Target: DUF3368 domain-containing protein, from unclassified Candidatus Omnitrophota: MTSASTIFNGKLVTVDAMIIIKFHALLALDKFIDWAKREIVVEKRIKSEAKYSKAGQIDLASYIENNLIIEEEIEGKEQENLFYHYLTNKSLGVIIYEGEAACLALAISKGYGLACDEKVVRDEFKRKCPGQICTNSWGIVSKARKIGLIGTKAAEGLLEGLHQV
Starting binder, the first reference: MSAEEMEKAYKEFMPEANRLMKEMREAVEKGDEEAFVSAAKQAVRAKSKVPVEIQLLVKPEFRALIRAWKNR

A model of the two together, with the target as the first chain:
Amino acid sequence: MTSASTIFNGKLVTVDAMIIIKFHALLALDKFIDWAKREIVVEKRIKSEAKYSKAGQIDLASYIENNLIIEEEIEGKEQENLFYHYLTNKSLGVIIYEGEAACLALAISKGYGLACDEKVVRDEFKRKCPGQICTNSWGIVSKARKIGLIGTKAAEGLLEGLHQV
Amino acid sequence: MSAEEMEKAYKEFMPEANRLMKEMREAVEKGDEEAFVSAAKQAVRAKSKVPVEIQLLVKPEFRALIRAWKNR
């Protein structure tokens, strides 16, 4: 039952707010959601973090209501411990904020991939979950081009837009 | 949400948020991890109960406290 034409190849991937904001700013959020075909998971607080881009207000609630994006919430002791560990633990030597900590906690505990534009967050995820999908906005566009979901010229326009945002 | 509902949520939330962030700040000064984590947890839970517009009012200070803790 693999959807060979989807960007995450049938796997669930937690997506950070900045990725959503950047695609919305480029008028490409609907495209990204269509490429992923229900593979996008957002943690509950991402709705409030991804509220605005320079293109206007973002309405993630509508996508969730229409079952185009999956919403999950940090639940239970294991996920809460991971969340607060990343949010508050000094020994990590990295600064990870609330939305990123939620994305990490979900992805690690549920065995999902991670899409995040912060290198320090991706590096930590790769360390904890080698072999899982770990990408950023650039990688998403590049993958969509590679598997034929968008043409080369459209991909170049999006990559140029991502560089500037 | 109406302007009246927003003002009510603000007036109820801000004293609690300010108290919790003061506890976080004091924990940073003392190096008290248990106190910092406890106050941060309460602050996160309190923020989740109010509209995003009110959450945004405390976001910079909350993030600064997280940064101060981790840099201590």
Everything said here about structure or binding is computed; no laboratory measurement stands behind any of it.

The first design carries two mutations, phenylalanine 36 to leucine and arginine 72 to tyrosine. In the starting binder, Phe36 on helix 2 lies against the target's Thr88, while Arg72, the last residue, sits near the target's Lys90, positive beside positive. Is this design worse at binding than the reference?

Prediction: Yes, much worse. The model settles on no dependable pose, so there are no new contacts to read. Leucine is smaller than phenylalanine and lacks its ring, which may weaken the contact at Thr88, but the two mutations came together and neither can be singled out. The reference stays as it was.

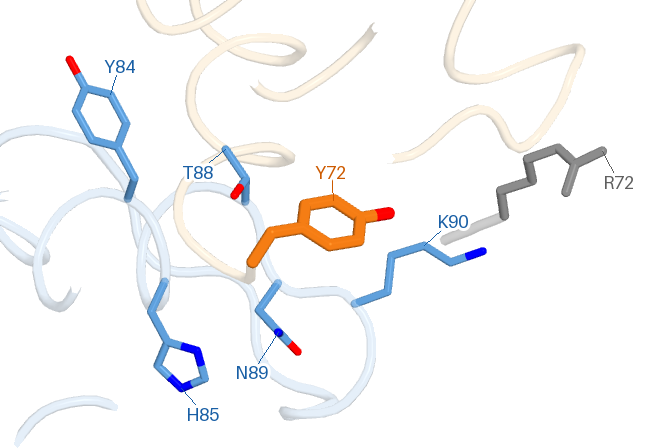
Close-up of arginine 72 to tyrosine laid onto the earlier pose, with the old side chain gray, the new one orange and the target's residues, including Thr88, Asn89 and Lys90, blue. Throughout, dashed lines are the polar contacts of just the one model drawn; the text follows the consensus of the predictions, so the two can differ.

Next comes alanine 40 to histidine. Ala40 is on helix 2, and its short side chain only grazes the target's Thr88. What consequence does the mutation have for the binding of the binder to the target?

Prediction: Binding becomes weaker. Again no trustworthy pose emerges, so the contacts of His40 are unknown. Histidine is much bulkier and more polar than alanine, and this spot may accommodate it poorly. The mutation is dropped.

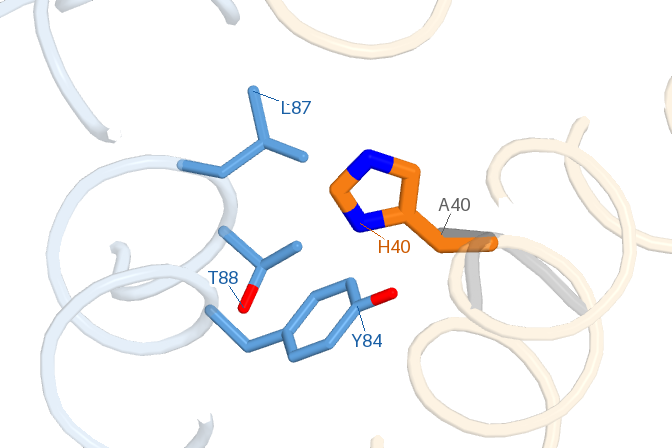
Close-up of alanine 40 to histidine, laid onto the earlier pose, with the target's Tyr84, Leu87 and Thr88.

Valine 52 to aspartate is a change near the start of helix 3. Val52 rests on the target's Ser48 and Lys51. Does the mutation cost us anything in binding to the target?

Prediction: No real cost; binding roughly holds. Asp52 still touches Ser48 and now forms a salt bridge with Lys51. The likely reading is an even trade, with opposite charges making up for lost hydrophobic contact. As there is no gain, Val52 stays in the reference.

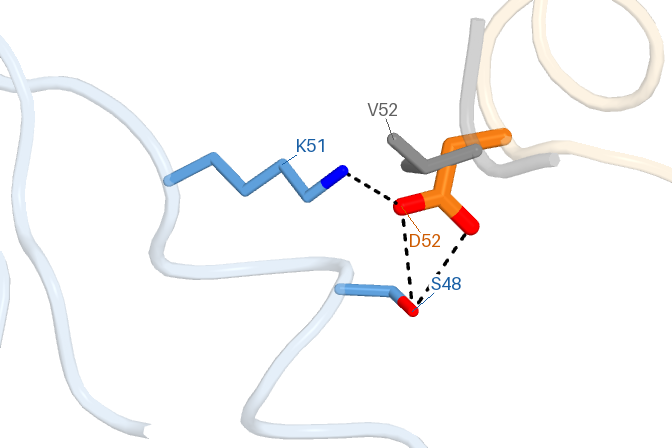
Close-up of valine 52 to aspartate, with the target's Ser48 and Lys51.

Two mutations arrive together: phenylalanine 36 to arginine and lysine 70 to leucine. Phe36 lies against the target's Thr88. Lys70, near the end of helix 3, hydrogen-bonds through its side chain to the backbone of the target's Tyr86 and Leu87, and also touches Thr88 and Ile95. Relative to the reference, is this design a tighter or a looser binder of the target?

Prediction: Looser, by a wide margin. No reliable pose is found. One mutation puts a charge where an aromatic ring was, and the other removes a side chain that can hydrogen-bond; either loss could matter, and the pair cannot be separated. Neither is kept.

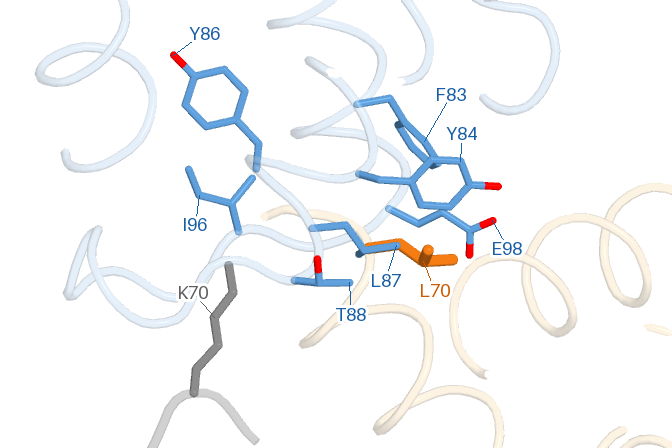
Close-up of lysine 70 to leucine, laid onto the earlier pose, with the target's Tyr86, Leu87 and Thr88 among the residues drawn.

Position 40 comes up again, this time as alanine 40 to valine. The reference still has Ala40, just grazing the target's Thr88. Is the valine design a poorer binder of the target than the reference?

Prediction: No, it is a better binder. Val40 makes fuller contact with Thr88 and reaches Tyr84 as well. A modest increase in hydrophobic size probably fills space that alanine leaves open. Val40 is carried forward in the new reference.

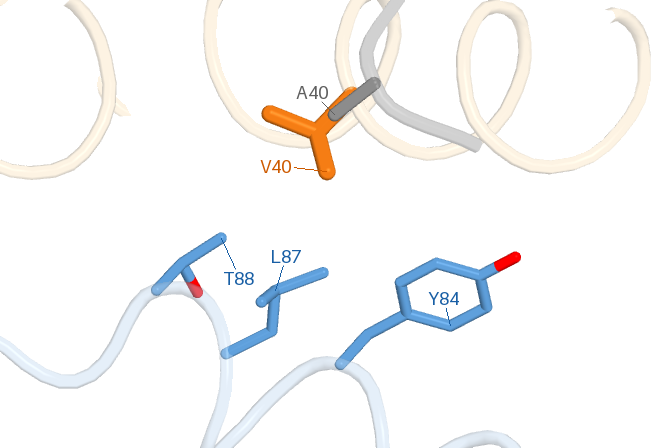
Close-up of alanine 40 to valine, with the target's Tyr84, Leu87 and Thr88.

The next design pairs glutamine 55 to arginine with arginine 72 to lysine. Gln55, on helix 3, has no steady contact with the target; Arg72 is still near the like-charged Lys90. Is this design worse at binding than the reference?

Prediction: No, it's better. Arg55 hydrogen-bonds to the target's Ser48, while Lys72 only brushes Lys90. The new hydrogen bond is a plausible source of the gain, but the mutations were not tested apart, so the credit remains open. Both are carried forward.

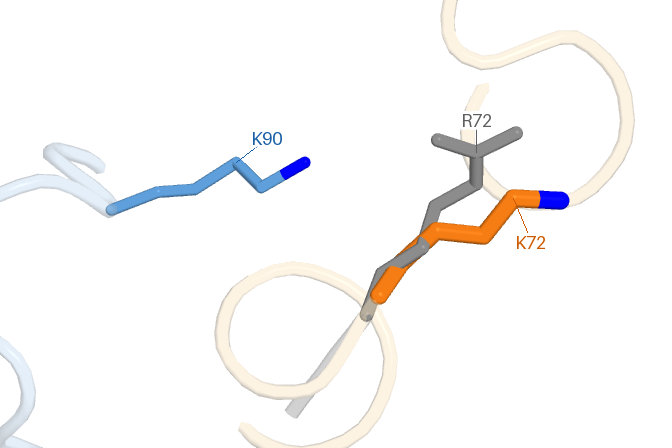
Close-up of arginine 72 to lysine, with the target's Lys90.

Phenylalanine 62 to tryptophan replaces one aromatic residue on helix 3 with a larger one. In the reference, Phe62 lies against the target's Glu98. What consequence does this have for the binding of the binder to the target?

Prediction: Binding becomes much weaker. Yet Trp62 keeps the contact with Glu98 and adds a hydrogen bond to it, so the listed contacts do not explain the loss. Tryptophan's extra bulk may be hard to accommodate, though that is only a guess. Phe62 stays.

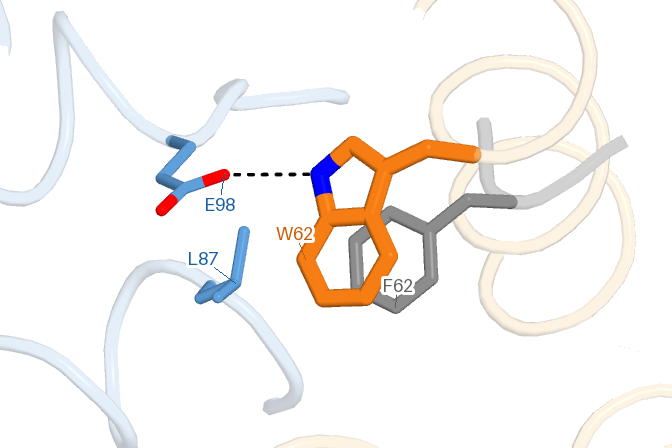
Close-up of phenylalanine 62 to tryptophan, with the target's Leu87 and Glu98.

One helical turn from Arg67 on helix 3, arginine 63 is changed to tyrosine. Arg63 rests on the target's Tyr97. Does the mutation cost us anything in binding to the target?

Prediction: No, it gains binding, and by a large step. Tyr63 touches Ile95, Tyr97 and Glu98, and hydrogen-bonds to Glu98, including its backbone. Some neighbors give up contacts: Phe62 leaves Glu98, and Arg67 loses a hydrogen bond to Tyr97. An aromatic ring with a hydroxyl group can combine hydrophobic contact with hydrogen bonding, which probably suits this mixed patch. Tyr63 joins the reference.

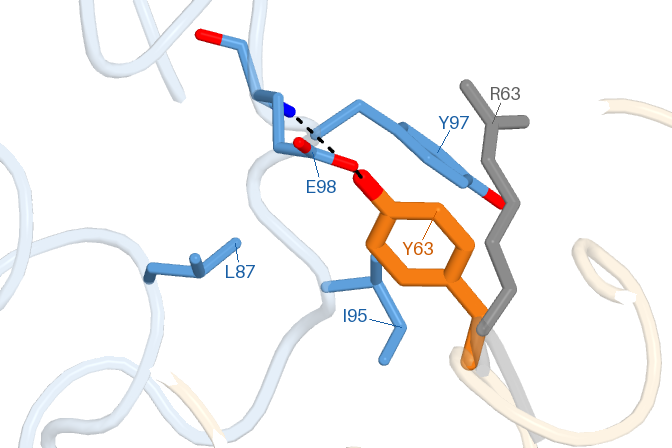
Close-up of arginine 63 to tyrosine, with the target's Leu87, Ile95, Tyr97 and Glu98.

Lysine 59 to isoleucine and lysine 72 to aspartate are made together. Lys59, on helix 3, has no steady contact with the target, and Lys72, at the chain's end, only brushes Lys90. Relative to the reference, is this design a tighter or a looser binder of the target?

Prediction: Neither; affinity is about the same. Ile59 also finds no steady partner, and Asp72 still only brushes Lys90, although Tyr63 no longer packs against Glu98. Both sites seem to lie at the margin of the interface, which would explain the small combined effect. The reference is unchanged.

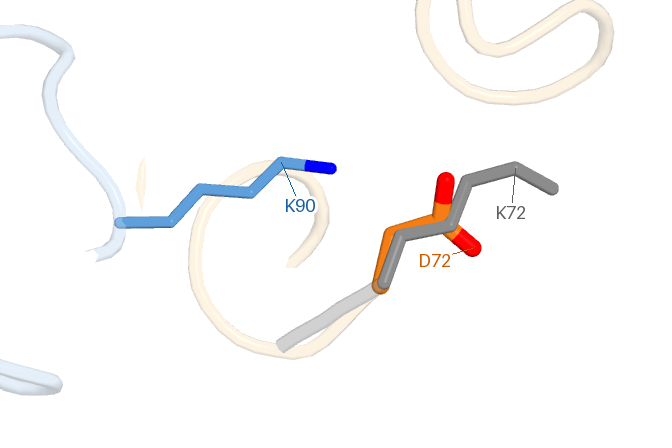
Close-up of lysine 72 to aspartate, with the target's Lys90.

Isoleucine 66 to alanine trims a side chain on helix 3. In the reference, Ile66 makes only light contact with the target's Leu87 and Ile95. Is the alanine design a poorer binder of the target than the reference?

Prediction: Yes, a far poorer binder. Ala66 has no steady contact, and the effect spreads: Tyr63 loses its packing on Glu98 and one of its hydrogen bonds there, and Lys70 no longer packs on Thr88. Ile66's bulk probably helps hold its neighbors in place. It is retained.

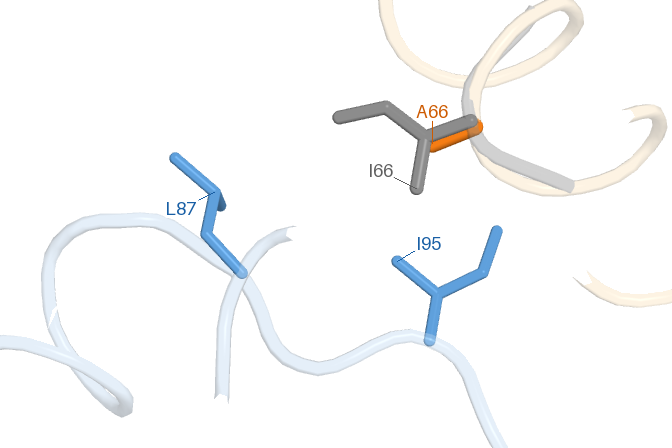
Close-up of isoleucine 66 to alanine, with the target's Leu87 and Ile95.

Lysine 70 to threonine is tried alone. In the current reference, the side chain of Lys70 hydrogen-bonds to the backbone of the target's Tyr86, Asn89 and Val94, and packs on Thr88 and Asn89. Is this design worse at binding than the reference?

Prediction: No, they're comparable. Thr70 keeps only the hydrogen bond to the backbone of Asn89, while the binder's Trp69 gains contact with Thr88. That polar link and the shift at Trp69 may offset what is lost. Lys70 stays, since nothing is gained.

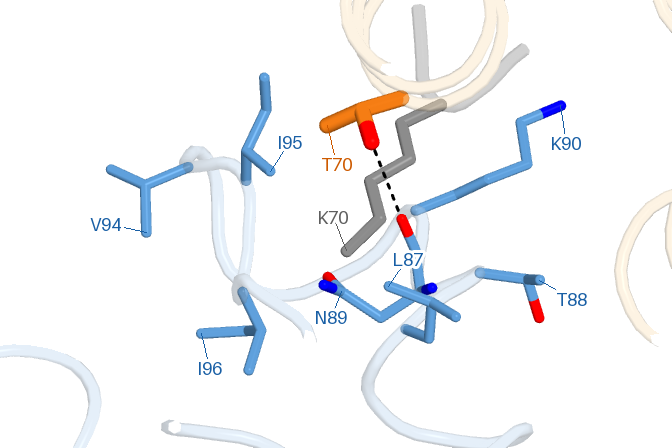
Close-up of lysine 70 to threonine, with the target's Thr88, Asn89 and Val94 among the residues drawn.

Arginine 67 to leucine is combined with lysine 70 to aspartate. Arg67 packs on the target's Ile95, and Lys70 has the backbone hydrogen bonds just described. What consequence does the pair have for the binding of the binder to the target?

Prediction: Binding becomes much weaker, and no pose can be relied on. Two positive charges vanish and a negative one appears, which may suit this surface badly. Which mutation does the harm cannot be told. Both are dropped.

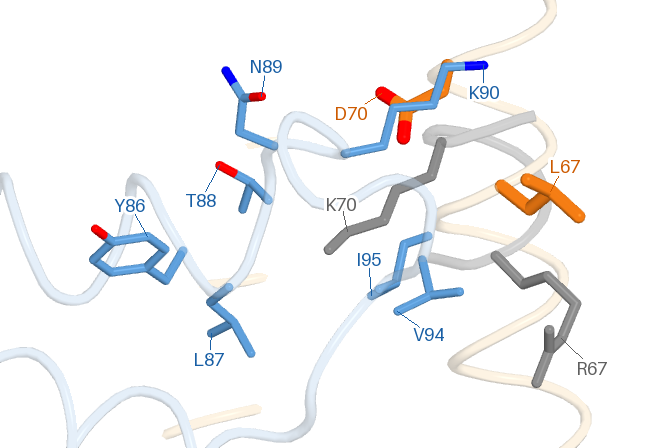
Close-up of arginine 67 to leucine and lysine 70 to aspartate, laid onto the earlier pose, with the target's Leu87, Thr88 and Ile95 among the residues drawn.

Now tyrosine 63 to asparagine comes with lysine 72 to phenylalanine. Tyr63 touches the target's Ile95, Tyr97 and Glu98 and hydrogen-bonds to Glu98; Lys72 brushes Lys90. Does this design cost us anything in binding to the target?

Prediction: Yes, a great deal of binding is lost. Asn63 touches only Tyr97. Phe72 hydrogen-bonds to Lys90 through its own backbone, and Arg67 regains contact with Tyr97, but these do not compensate. Losing the aromatic ring at 63 is the likelier cause, though the pair leaves this unproven. The reference keeps Tyr63 and Lys72.

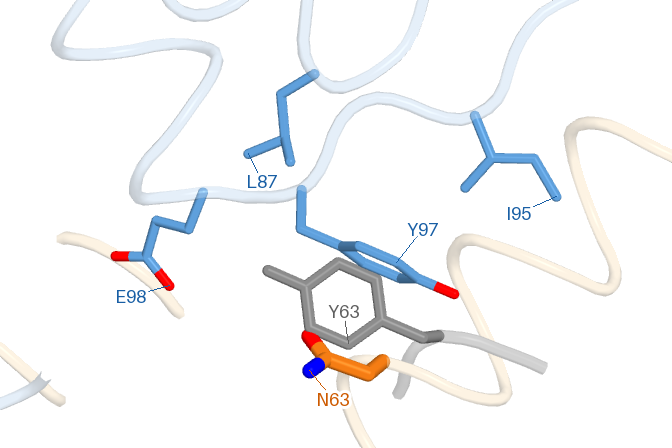
Close-up of tyrosine 63 to asparagine, with the target's Leu87, Ile95, Tyr97 and Glu98.

Arginine 55 to tyrosine revisits a helix 3 position where the reference has a hydrogen bond to the target's Ser48. Relative to the reference, is this design a tighter or a looser binder of the target?

Prediction: Looser. Tyr55 hydrogen-bonds to Glu98 instead of Ser48, and the binder's Lys47 now sits near the target's Arg45, like charge facing like. That repulsion, together with the lost Ser48 bond, may account for the drop. Arg55 stays.

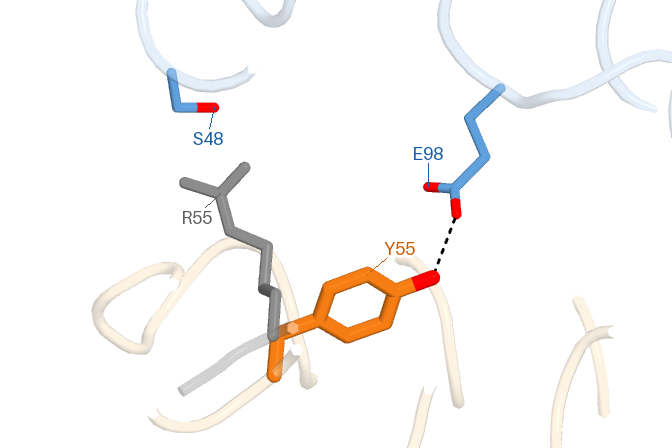
Close-up of arginine 55 to tyrosine, with the target's Ser48 and Glu98.

Valine 52 to isoleucine adds a little hydrophobic bulk on helix 3, where Val52 packs on the target's Ser48. Is this design a poorer binder of the target than the reference?

Prediction: No, a roughly equivalent binder. Ile52 makes light contact with Ser48, Glu49 and Lys51, so broader reach seems to be balanced by looser touch. Val52 is kept.

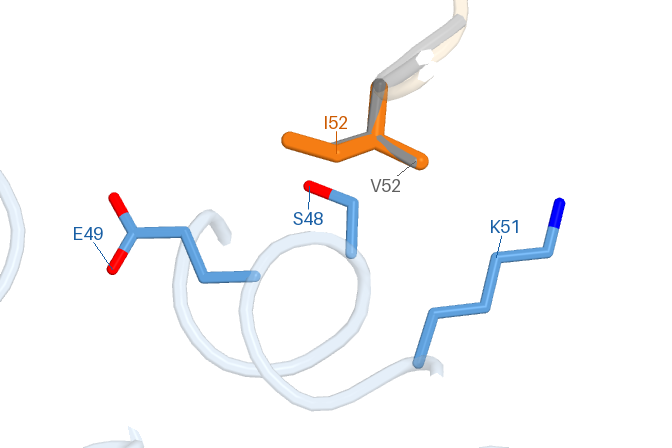
Close-up of valine 52 to isoleucine, with the target's Ser48, Glu49 and Lys51.

Isoleucine 66 to glutamine swaps a hydrophobic side chain for a polar one of similar length. Ile66 lightly touches the target's Leu87 and Ile95. Is this design worse at binding than the reference?

Prediction: Yes, much worse. Gln66 does hydrogen-bond to the backbone of Leu87 and Ile96 and packs on Ile95, but Tyr63 loses its contact with Ile95 and its hydrogen bonds to Glu98. The new polar contacts probably cannot repay that loss. Ile66 remains.

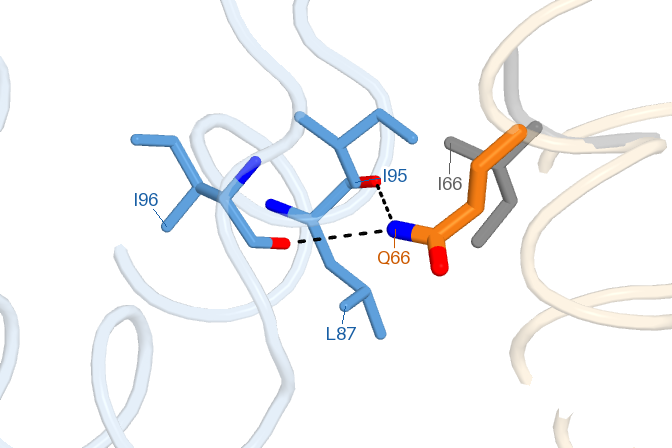
Close-up of isoleucine 66 to glutamine, with the target's Leu87, Ile95 and Ile96.

The best design overall is therefore the reference that has stood since tyrosine entered at 63. It carries Val40, Arg55, Tyr63 and Lys72, and is predicted to bind far better than the starting binder.

Best design: MSAEEMEKAYKEFMPEANRLMKEMREAVEKGDEEAFVSAVKQAVRAKSKVPVEIRLLVKPEFYALIRAWKNK

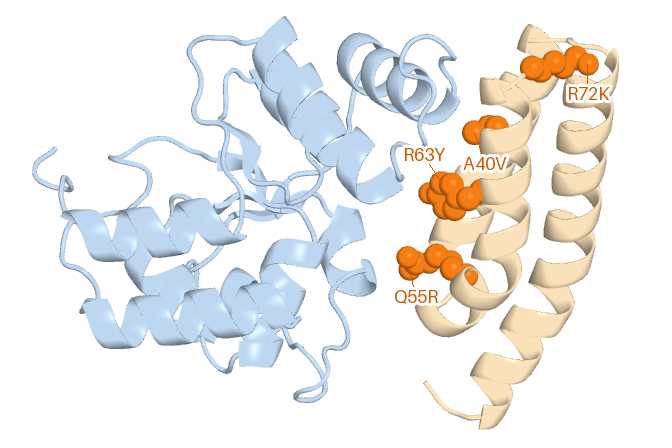
The whole final complex, target pale blue and binder pale orange, with the side chains that differ from the start shown as orange spheres.

What does this target want from a binder? The predictions favor two neighboring helices with different jobs. On helix 2, position 40 favors a compact hydrophobic residue: valine beats alanine, and histidine falls behind it. Phe36 is best left alone, though both of its replacements were tested only alongside other mutations.

On helix 3, position 63 favors tyrosine, which meets Ile95, Tyr97 and Glu98. Position 66 needs isoleucine's hydrophobic bulk; both alanine and glutamine are predicted to be very costly, even though Ile66 itself touches the target lightly. Phe62 should not be enlarged to tryptophan. Arginine is favored over tyrosine at 55, while its advantage over glutamine was seen only in a pair.

Position 70 accepts lysine or threonine, both able to hydrogen-bond to the target's backbone; leucine and aspartate appeared only in failing pairs, so they call for caution rather than a ban. Position 52 is tolerant, with valine, aspartate and isoleucine about equal. Above all, judge a mutation by what happens to its neighbors as well as by its own contacts: a new hydrogen bond did not rescue Trp62, Tyr55 or Gln66.